Client: The target is an MPN domain-containing protein from Eubacteriales, possibly just one domain of it, and the binder is a 77-residue minibinder.

Target sequence: MRGRKEGQYMEAEKKRKPSSKNIHDGHRDRMRERFLKSGFEAFAPHEKIEYLLFACNPRGDTNPLAHELIRRFGSFSGVLDAPYEELLEVDGVGPVAAAFLKMLPQAFRCYEMDRESGRVRMYDYQDMARYLMKRYVGLSQEVVVLMLLDSSNRVIYCDIVSAGTAVTTNIYIQDIVALAARYRAVYAVLSHNHPSGSALPSPQDLHITSRVFDALKEIEVLLIDHIIIAGRDFTSLKESGIMAHLFSDERQPRVSLRAADSVREGKERTNTK

Starting binder: MRWFRSGGSRGRRRERRLRRLLVALYDKYGALMELAEEIAEEAAGGDEDLADALREYLFQIIAEAFAREKEEIMRRA

Co-folded model of the target and the binder:
């Protein structure tokens, strides 16, 4: 029997730390202090993951696991974007930790939507694209998003209206019209994402755009753009000149004579990321 | 936005030509999609199931031709 060795483990810990007010939590306390002081700016990618894992592993050392996750998935975002099943393949990642990591991008999306609930004014297509990009965070399938604006170009609705295989059907056009009427919209912006493609439209995208434009026009709502999102890239059909006959309409939304505020950033078309 | 890039003057001219070609491509295929819709409706004579089937068939043919032509334009640029 290994009683001496087992006693040695138990006694060594007790003897080395008999009045241990400061043991084991010092590292976590110091990381918390760093986070509260400066946020994640000073954290290495593995330190960010290590800190996050404190929430689902309250007593374990999460540092080796954080290093392994970054090694395997390449980056902080790579870990958070990893499929649930691939996270489970990492030794030390159980269902609770994997689900927690998958939850974080979704929580971020909810947070952004809540902060921007209504009244956000859209000045140009770049404002609209940035607003819409936040709606696609954490989504891996193609979805259609409808943004509705009032006469002051303020967002009064923005949510998913179609997802998955339903994206290619006409059925959601009736839903778009119903939403536009319900919210008494003046303008609408259509959007969808290409999760693994370019931001360039397909011919079907043009057809759907024309159908939505005509349907909304029947209730005096003007579709003013269709914005396609691919990661950090986007195409505005209006700005690009695609389907110019729809978007060069003399009825272009002029919220007021003060809508010229959007011009302040119009000179950034050579802006590279 | 980002499929347009400014480089030197030579890069800017190339980008402007690419944009014009792509806009023309979309104008052509957008018109073909509208025509296909009209043909499907007219040929179906009020039979909505037939119109749906014809539309899907024509759209697939158009999408395949579009993909080939777009690929050629992008390759030359």
């Amino acid at each position: 029997m290994r009683g001496r060795k087992e006693g040695q483990y138990m006694e060594a810990e007790k003897k080395r730390k008999p009045s241990s007010k400061n043991i084991h939590d010092g590292h976590r306390d110091r990381m918390r202090e760093r986070f509260l002081k400066s946020g994640f700016e000073a954290f290495a990618p593995h330190e960010k993951i290590e800190y996050l894992l404190f929430a689902c592993n309250p007593r374990g050392d999460t540092n080796p696991l954080a290093h392994e996750l970054i090694r395997r998935f390449g980056s902080f975002s790579g870990v958070l974007d990893a499929p649930y099943e691939e996270l489970l393949e990492v030794d030390g990642v159980g269902p609770v930790a994997a689900a927690f990591l998958k939850m974080l991008p979704q929580a971020f999306r909810c947070y952004e939507m809540d902060r921007e609930s209504g009244r956000v004014r859209m000045y140009d297509y770049q404002d609209m694209a940035r607003y819409l990009m936040k709606r696609y965070v954490g989504l891996s399938q193609e979805v259609v998003v409808l943004m509705l604006l009032d006469s002051s170009n303020r967002v009064i609705y923005c949510d998913i209206v179609s997802a998955g295989t339903a994206v290619t059907t006409n059925i959601y056009i009736q839903d778009i019209v119903a939403l536009a009427a319900r919210y008494r919209a003046v303008y609408a912006v259509l959007s969808h994402n290409h999760p693994s493609g370019s931001a360039l439209p397909s011919p079907q995208d043009l057809h759907i755009t024309s159908r939505v434009f005509d349907a909304l026009k029947e209730i005096e709502v003007l579709l003013i753009d269709h914005i396609i999102i691919a990661g950090r890239d986007f195409t505005s059909l209006k700005e690009s000149g695609i389907m110019a006959h729809l978007f060069s309409d003399e009825r272009q939304p002029r919220v007021s004579l003060r809508a010229a505020d959007s011009v302040r950033e119009g000179k950034e078309r050579t802006n590279t990321k | 936005m980002r499929w347009f890039r400014s480089g030197g003057s030579r890069g800017r001219r190339r980008e402007r030509r690419l944009r014009r070609l792509l806009v023309a491509l979309y104008d052509k295929y957008g018109a073909l999609m509208e025509l296909a819709e009209e043909i499907a409706e007219e040929a179906a004579g009020g039979d909505e199931d037939l119109a749906d089937a014809l539309r899907e068939y024509l759209f697939q043919i158009i999408a395949e031709a579009f993909a080939r032509e777009k690929e050629e334009i992008m390759r030359r640029a």

Where do they meet?

Consultant: The target's site takes in a loop and helix from Pro201 to His207, a strand around Thr235, and the stretch from Glu239 to Ile242. The binder covers it with two helices and an N-terminal loop. All the structures and outcomes here are computed, so each verdict reflects a predicted interface and not a laboratory measurement.

Client: The first step is Phe66 to His, in the binder's second helix. What happens?

Consultant: It is a large predicted loss. Phe66 rests against the target's Pro203, and histidine does too, so the contacts alone don't explain it. The nonpolar proline ring probably prefers phenylalanine to a smaller, more polar partner.

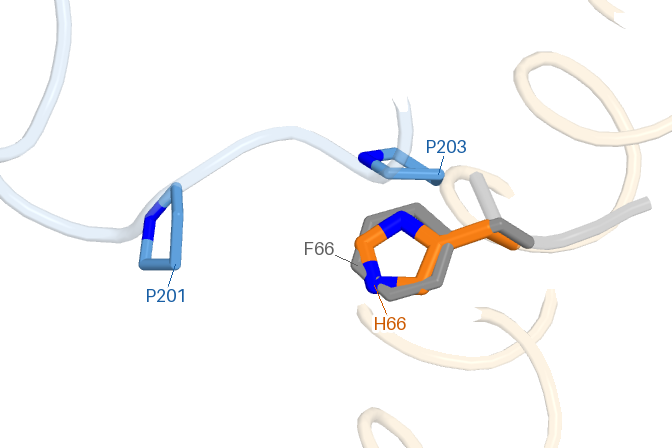
Phe66 to His near target Pro201 and Pro203, with the old side chain gray, the new one orange and target residues blue. Here and below, any dashes link polar atoms that lie close in one sampled model; the text goes by what most predictions agree on, which may be fewer bonds.

Client: What about Tyr26 to His, in the first helix?

Consultant: Predicted binding is greatly reduced. Tyr26 hydrogen-bonds to the backbone of the target's Pro201 and lies against Pro201, Leu206 and Ile242. With histidine, the binder cannot be placed reliably. The shorter side chain may be unable to reach that backbone while covering the hydrophobic patch.

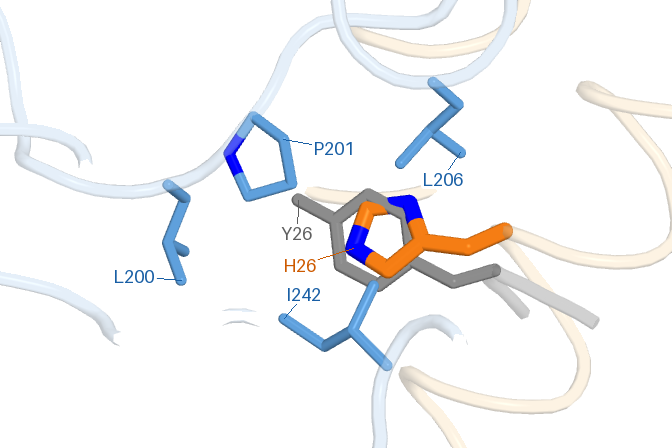
Tyr26 to His, with target Pro201, Leu206 and Ile242.

Client: And Met1 to Thr, Trp3 to Met, Val23 to Leu and Tyr26 to Met together?

Consultant: That variant is far less likely to bind, by the model, and its position is uncertain. Originally Met1 grazes the target's strand, Trp3 meets Thr235 and Ser240, and Val23 meets Gly241. Losing the binder's Tyr26 ring and hydroxyl is a plausible cause, though it isn't isolated here.

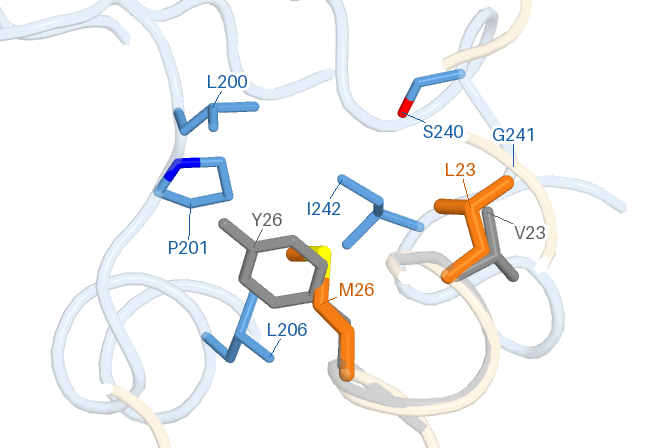
Tyr26 to Met and Val23 to Leu, overlaid on the earlier pose near target Pro201, Leu206, Gly241 and Ile242.

Client: Next come Arg2 to Tyr, Glu37 to Gln, Phe59 to Tyr and Phe66 to Tyr.

Consultant: The set is predicted to be strongly deleterious. In the starting binder, Arg2 touches the target's Asp233, while Glu37 and Phe59 meet its His207, the glutamate with a hydrogen bond. No dependable pose emerges afterwards. Removing charges and adding hydroxyls to interface rings could both contribute.

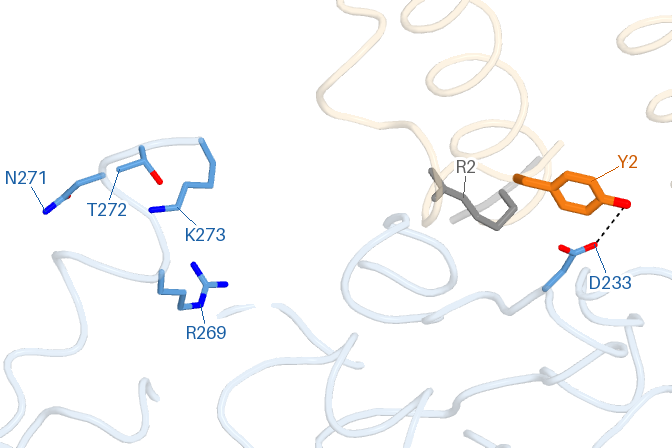
Arg2 to Tyr, with target Asp233, Arg269 and Lys273.

Client: How do Arg5 to Lys, Phe66 to His and Lys70 to Gln fare?

Consultant: They bring a large predicted loss, with no settled placement. The binder's Arg5 has no stable partner to lose, and Lys70 only brushes the target's Leu200. Phe66 to His, already costly alone, may be explanation enough.

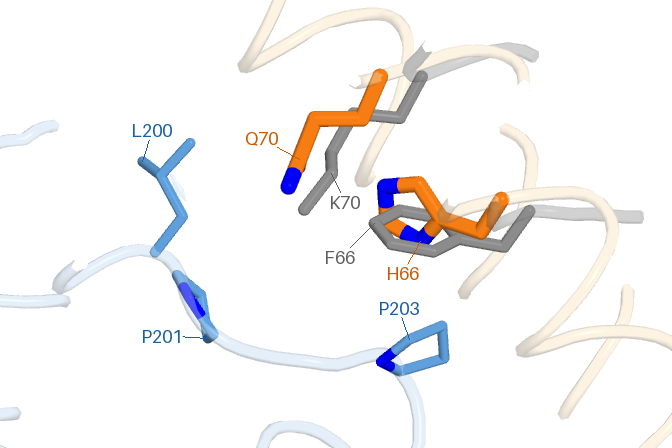
Phe66 to His and Lys70 to Gln, with target Leu200, Pro201 and Pro203.

Client: What of Arg19 to Gln, Glu34 to Thr, Glu37 to His and Lys70 to Trp?

Consultant: Predicted binding is sharply reduced. The binder's Arg19 normally hydrogen-bonds to the target backbone at Glu239 and Ser240, and Glu37 to the target's His207; the other two make only glancing contact. Disturbing those bonds may matter, but the new pose is too uncertain to tell.

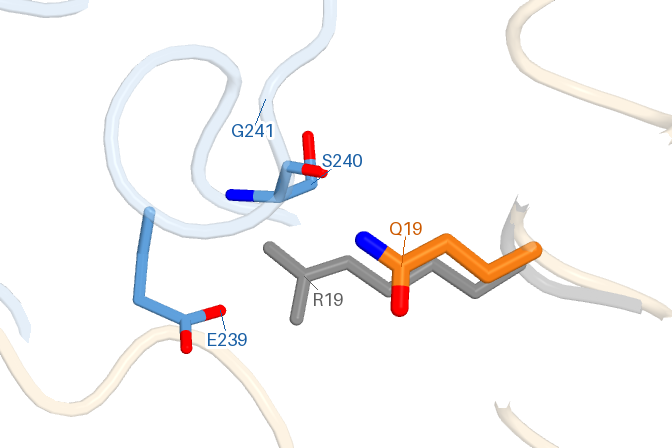
Arg19 to Gln, overlaid on the earlier pose beside target Glu239, Ser240 and Gly241.

Client: Suppose the substitutions are Trp3 to Phe, Ala31 to Pro, Met33 to Val and Phe66 to His.

Consultant: By the model, this design is much less likely to bind. Its interface is unresolved, so I can't say what replaces Met33's contacts with the target's Pro203, Gln204 and His207. His66 is a suspect again, and proline could disrupt the first helix even though Ala31 has no regular target partner.

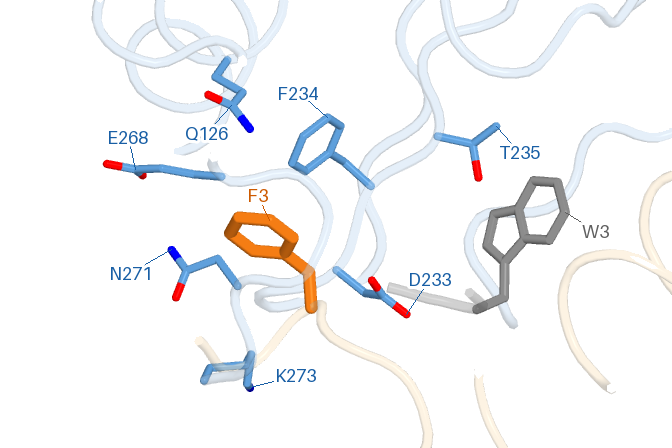
Trp3 to Phe, overlaid on the earlier pose near target Asp233, Phe234 and Thr235.

Client: And Met1 to Ser, Arg19 to Thr and Phe66 to Asp?

Consultant: The predicted loss is large, and no clear pose remains. Aspartate would put a charge against the target's nonpolar Pro203, and threonine is probably too short for the backbone bonds that arginine makes. Their effects can't be separated from each other or from the change at the binder's tip.

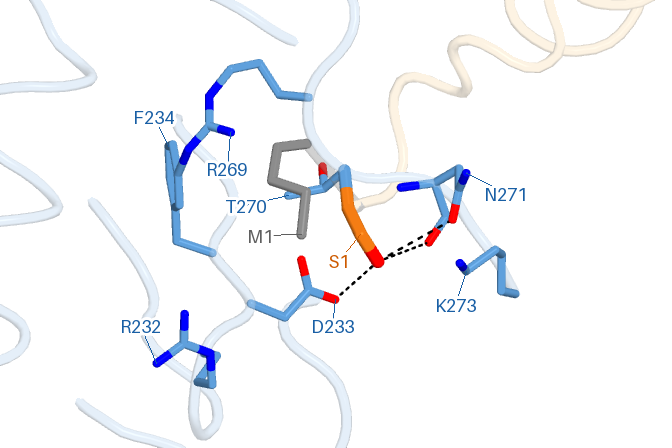
Met1 to Ser, with target Arg232, Asp233 and Phe234.

Client: What follows from Met1 to Arg, Phe59 to Leu, Phe66 to Asp and Lys70 to Leu?

Consultant: Together they are predicted to be highly deleterious. The second helix gives up the aromatic rings facing the target's His207 and Pro203. That may remove important packing, although there is no trustworthy new arrangement to inspect.

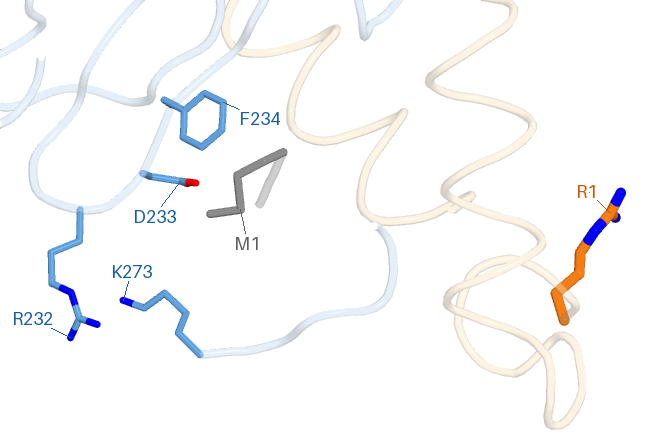
Met1 to Arg, overlaid on the earlier pose near target Arg232, Asp233 and Phe234.

Client: Then Tyr26 to Leu, Asp27 to Ile and Phe59 to His?

Consultant: Predicted binding is reduced. Leu26 touches the target's Pro201, Ser202 and Pro203, but lacks tyrosine's hydrogen bond and its reach to Leu206 and Ile242. His59 stays against the target's His207, and Ile27 skims Ile242. The binder shifts, bringing its Trp3 and Val23 onto Ile242 while losing contacts with the target's Asp233, Glu239 and Ser240. The new packing apparently fails to compensate.

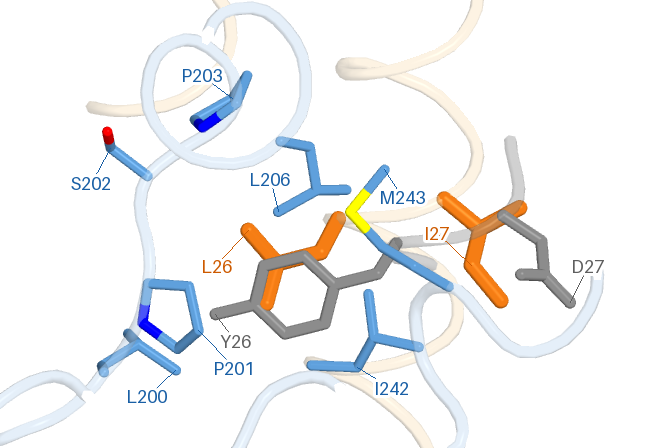
Tyr26 to Leu and Asp27 to Ile, with target Pro201, Pro203, Leu206 and Ile242.

Client: What does Ser6 to Asn do, in the binder's loop?

Consultant: It is predicted to be neutral. Neither polar side chain holds on to the target, and the binder's Arg2 leaves the target's Asp233 at no evident cost. The starting design remains the running best.

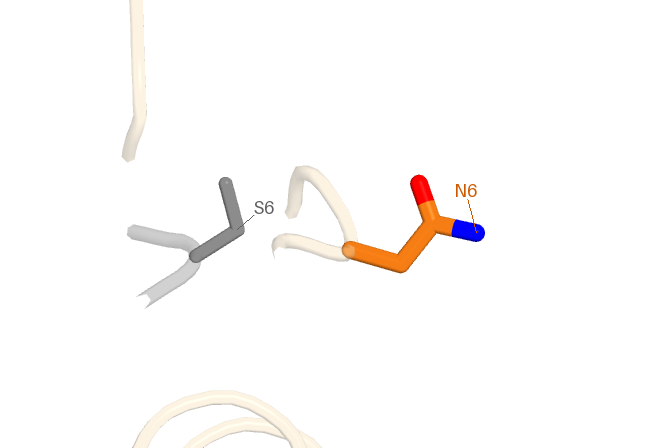
Ser6 to Asn, with the old binder overlaid on the new pose and no target residue close enough to draw.

Client: How about Val23 to Leu alone, in the first helix?

Consultant: That is a predicted gain, and it becomes the running best. Valine meets only the target's Gly241, whereas the longer leucine also reaches Ile242. This hydrophobic contact seems to outweigh losing the binder's Arg2 contact with Asp233, along with Arg19's bond to Glu239 and its packing against Ser240. The same substitution was in an earlier losing set, so a group's result can hide a useful member.

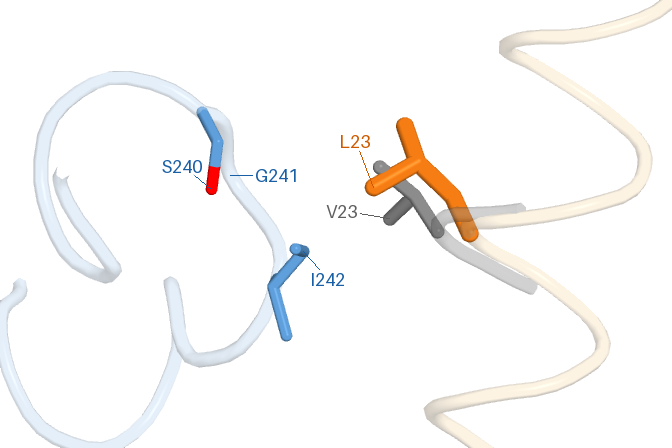
Val23 to Leu, with target Ser240, Gly241 and Ile242.

Client: With Leu23 kept, what about Met33 to Val, Glu37 to Asp and Ile62 to Val?

Consultant: Predicted binding is improved, and all three join the running best. Val33 keeps the target's Pro203 and His207 but releases Gln204, which the binder's Phe59 now meets. Asp37 still touches His207, while the hydrogen bond passes to the binder's Glu34. Val62 sits against Pro203, which isoleucine only grazed. Shorter side chains may let the helices nestle better, but none earns individual credit.

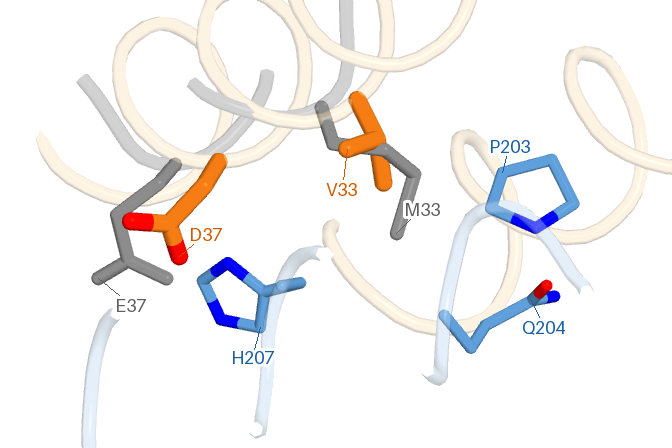
Met33 to Val and Glu37 to Asp, with target Pro203, Gln204 and His207.

Client: On that design, the next step is Phe4 to Leu, Gly30 to Leu, Ala63 to Asn and Phe66 to Glu.

Consultant: The result is far less likely to bind, by the model. Leu4 stays unengaged, but Leu30 reaches the target's Leu206, Asn63 bonds to its Gln204, and further bonds form to its Tyr125 and Pro201. Against that, the binder's Glu34 loses its bond to His207, and Glu66 sets a charge beside Pro203. I suspect that mismatch; added contacts don't guarantee a better prediction.

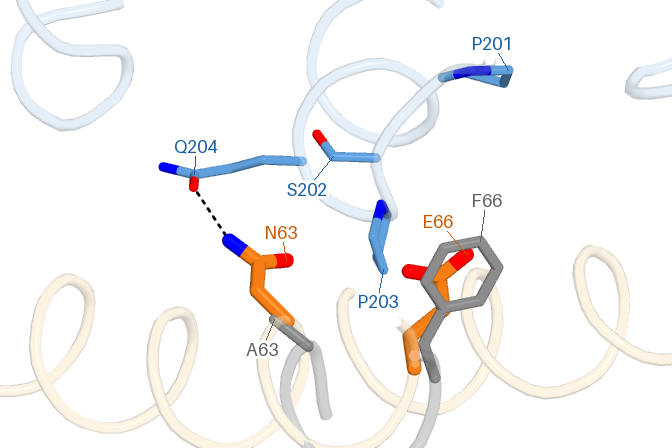
Phe66 to Glu and Ala63 to Asn, with target Pro203 and Gln204.

Client: And Ala63 to Asn by itself?

Consultant: Predicted binding is essentially unchanged, so the running best keeps alanine. Where alanine scarcely reaches the target's Gln204, asparagine lies against it and hydrogen-bonds, and the binder's Trp3 picks up Leu200. Perhaps the bond merely repays the cost of displacing water. This also suggests Asn63 alone didn't cause the previous loss.

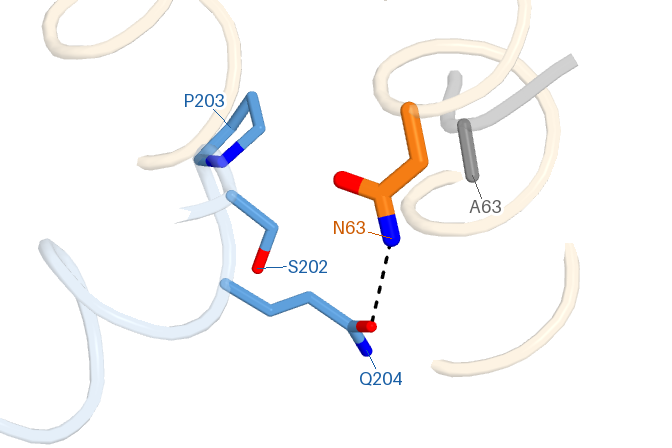
Ala63 to Asn, with target Ser202, Pro203 and Gln204.

Client: What happens with Phe4 to Leu, Ser9 to Pro, Glu34 to Gln and Phe66 to His?

Consultant: There is a large predicted loss, and the binder has no reliable position. Its Phe4 and Ser9 have no lasting contacts to give up. Glutamine may weaken the bond from position 34 to the target's His207, but His66 is the likelier cause, given its effect alone.

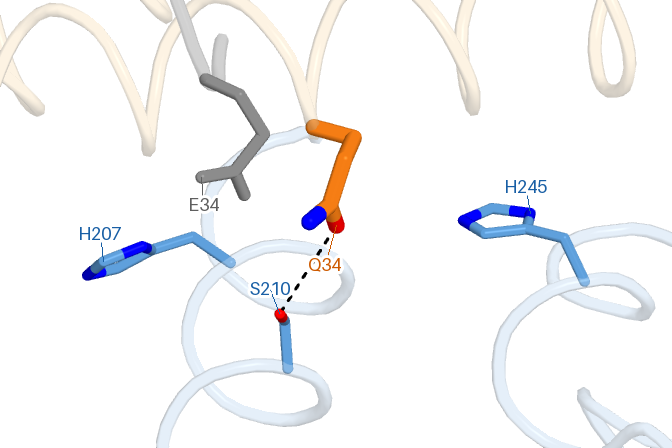
Glu34 to Gln, with target His207, Ser210 and His245.

Client: And Met1 to Val, Phe4 to Met, Gly30 to Phe and Ala63 to Asn?

Consultant: This combination is predicted to be beneficial, and all four are kept. The pose shifts. Met1 lay against the target's Phe234 and Thr235; Val1 instead meets Ala199 and Leu200, while its backbone hydrogen-bonds to Asp233, Thr235 and the backbone of Phe234. Met4 reaches the target's Ser240 and Ile242, where Phe4 had no steady partner.

Gly30 hardly touched the target's Leu206, but Phe30 covers Leu206, Ser210 and Met243, plausibly filling a gap. Asn63 again bonds to Gln204. As it was neutral alone, the other three probably matter more, though their shares are unknown.

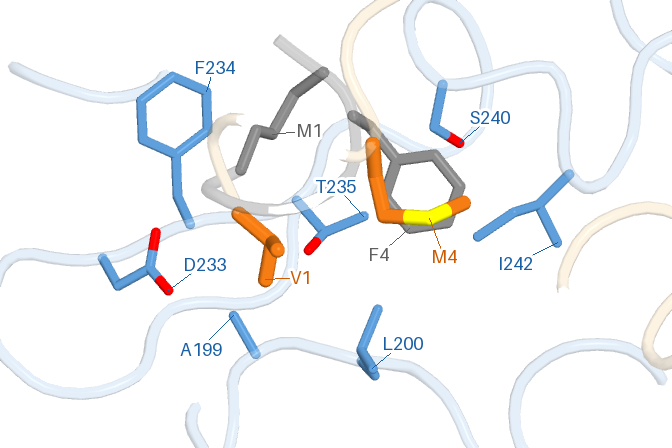
Met1 to Val and Phe4 to Met, with target Ala199, Leu200, Phe234, Ser240 and Ile242.

Client: Which design comes out best overall?

Consultant: That one, which is far more likely to bind than the start, by the model. It carries Met1 to Val, Phe4 to Met, Val23 to Leu, Gly30 to Phe, Met33 to Val, Glu37 to Asp, Ile62 to Val and Ala63 to Asn.

Final binder: VRWMRSGGSRGRRRERRLRRLLLALYDKYFALVELADEIAEEAAGGDEDLADALREYLFQIVNEAFAREKEEIMRRA

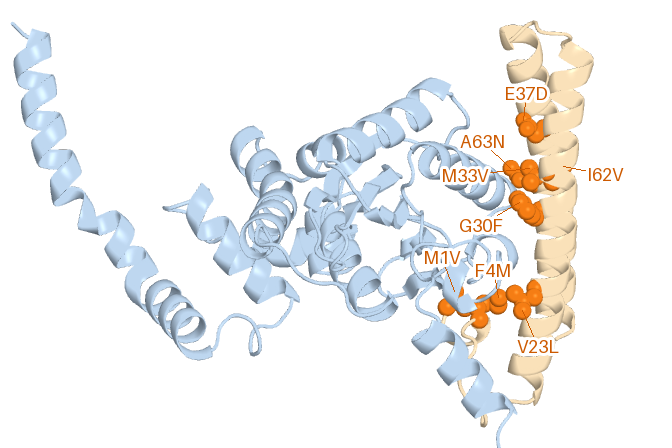
The whole final complex, with the target pale blue, the binder pale orange and side chains that differ from the start as orange spheres.

Client: So what does this target want from a binder?

Consultant: The predictions favor two aromatic anchors on the binder: Phe66 against the target's Pro203, and Tyr26 bonding to the Pro201 backbone while covering Leu206 and Ile242. They also favor leucine at binder position 23, long enough to reach Ile242.

Other preferences rest on grouped substitutions. Around the target's Pro203 and His207, they are compact Val33, Asp37 and Val62, with Glu34 supplying a hydrogen bond and Phe59 an aromatic face. Elsewhere they are a bulky Phe30 over the target's Leu206 and Met243, and hydrophobic Val1 and Met4 in a loop whose backbone meets the target's strand.

The predictions argue against polar or charged replacements for the binder's Phe66 and against replacing its Tyr26. Every such variant fares worse, although only histidine appears alone at either position. An extra hydrogen bond to the target's Gln204 offers no predicted gain by itself, so avoid trading either anchor for more polar contacts.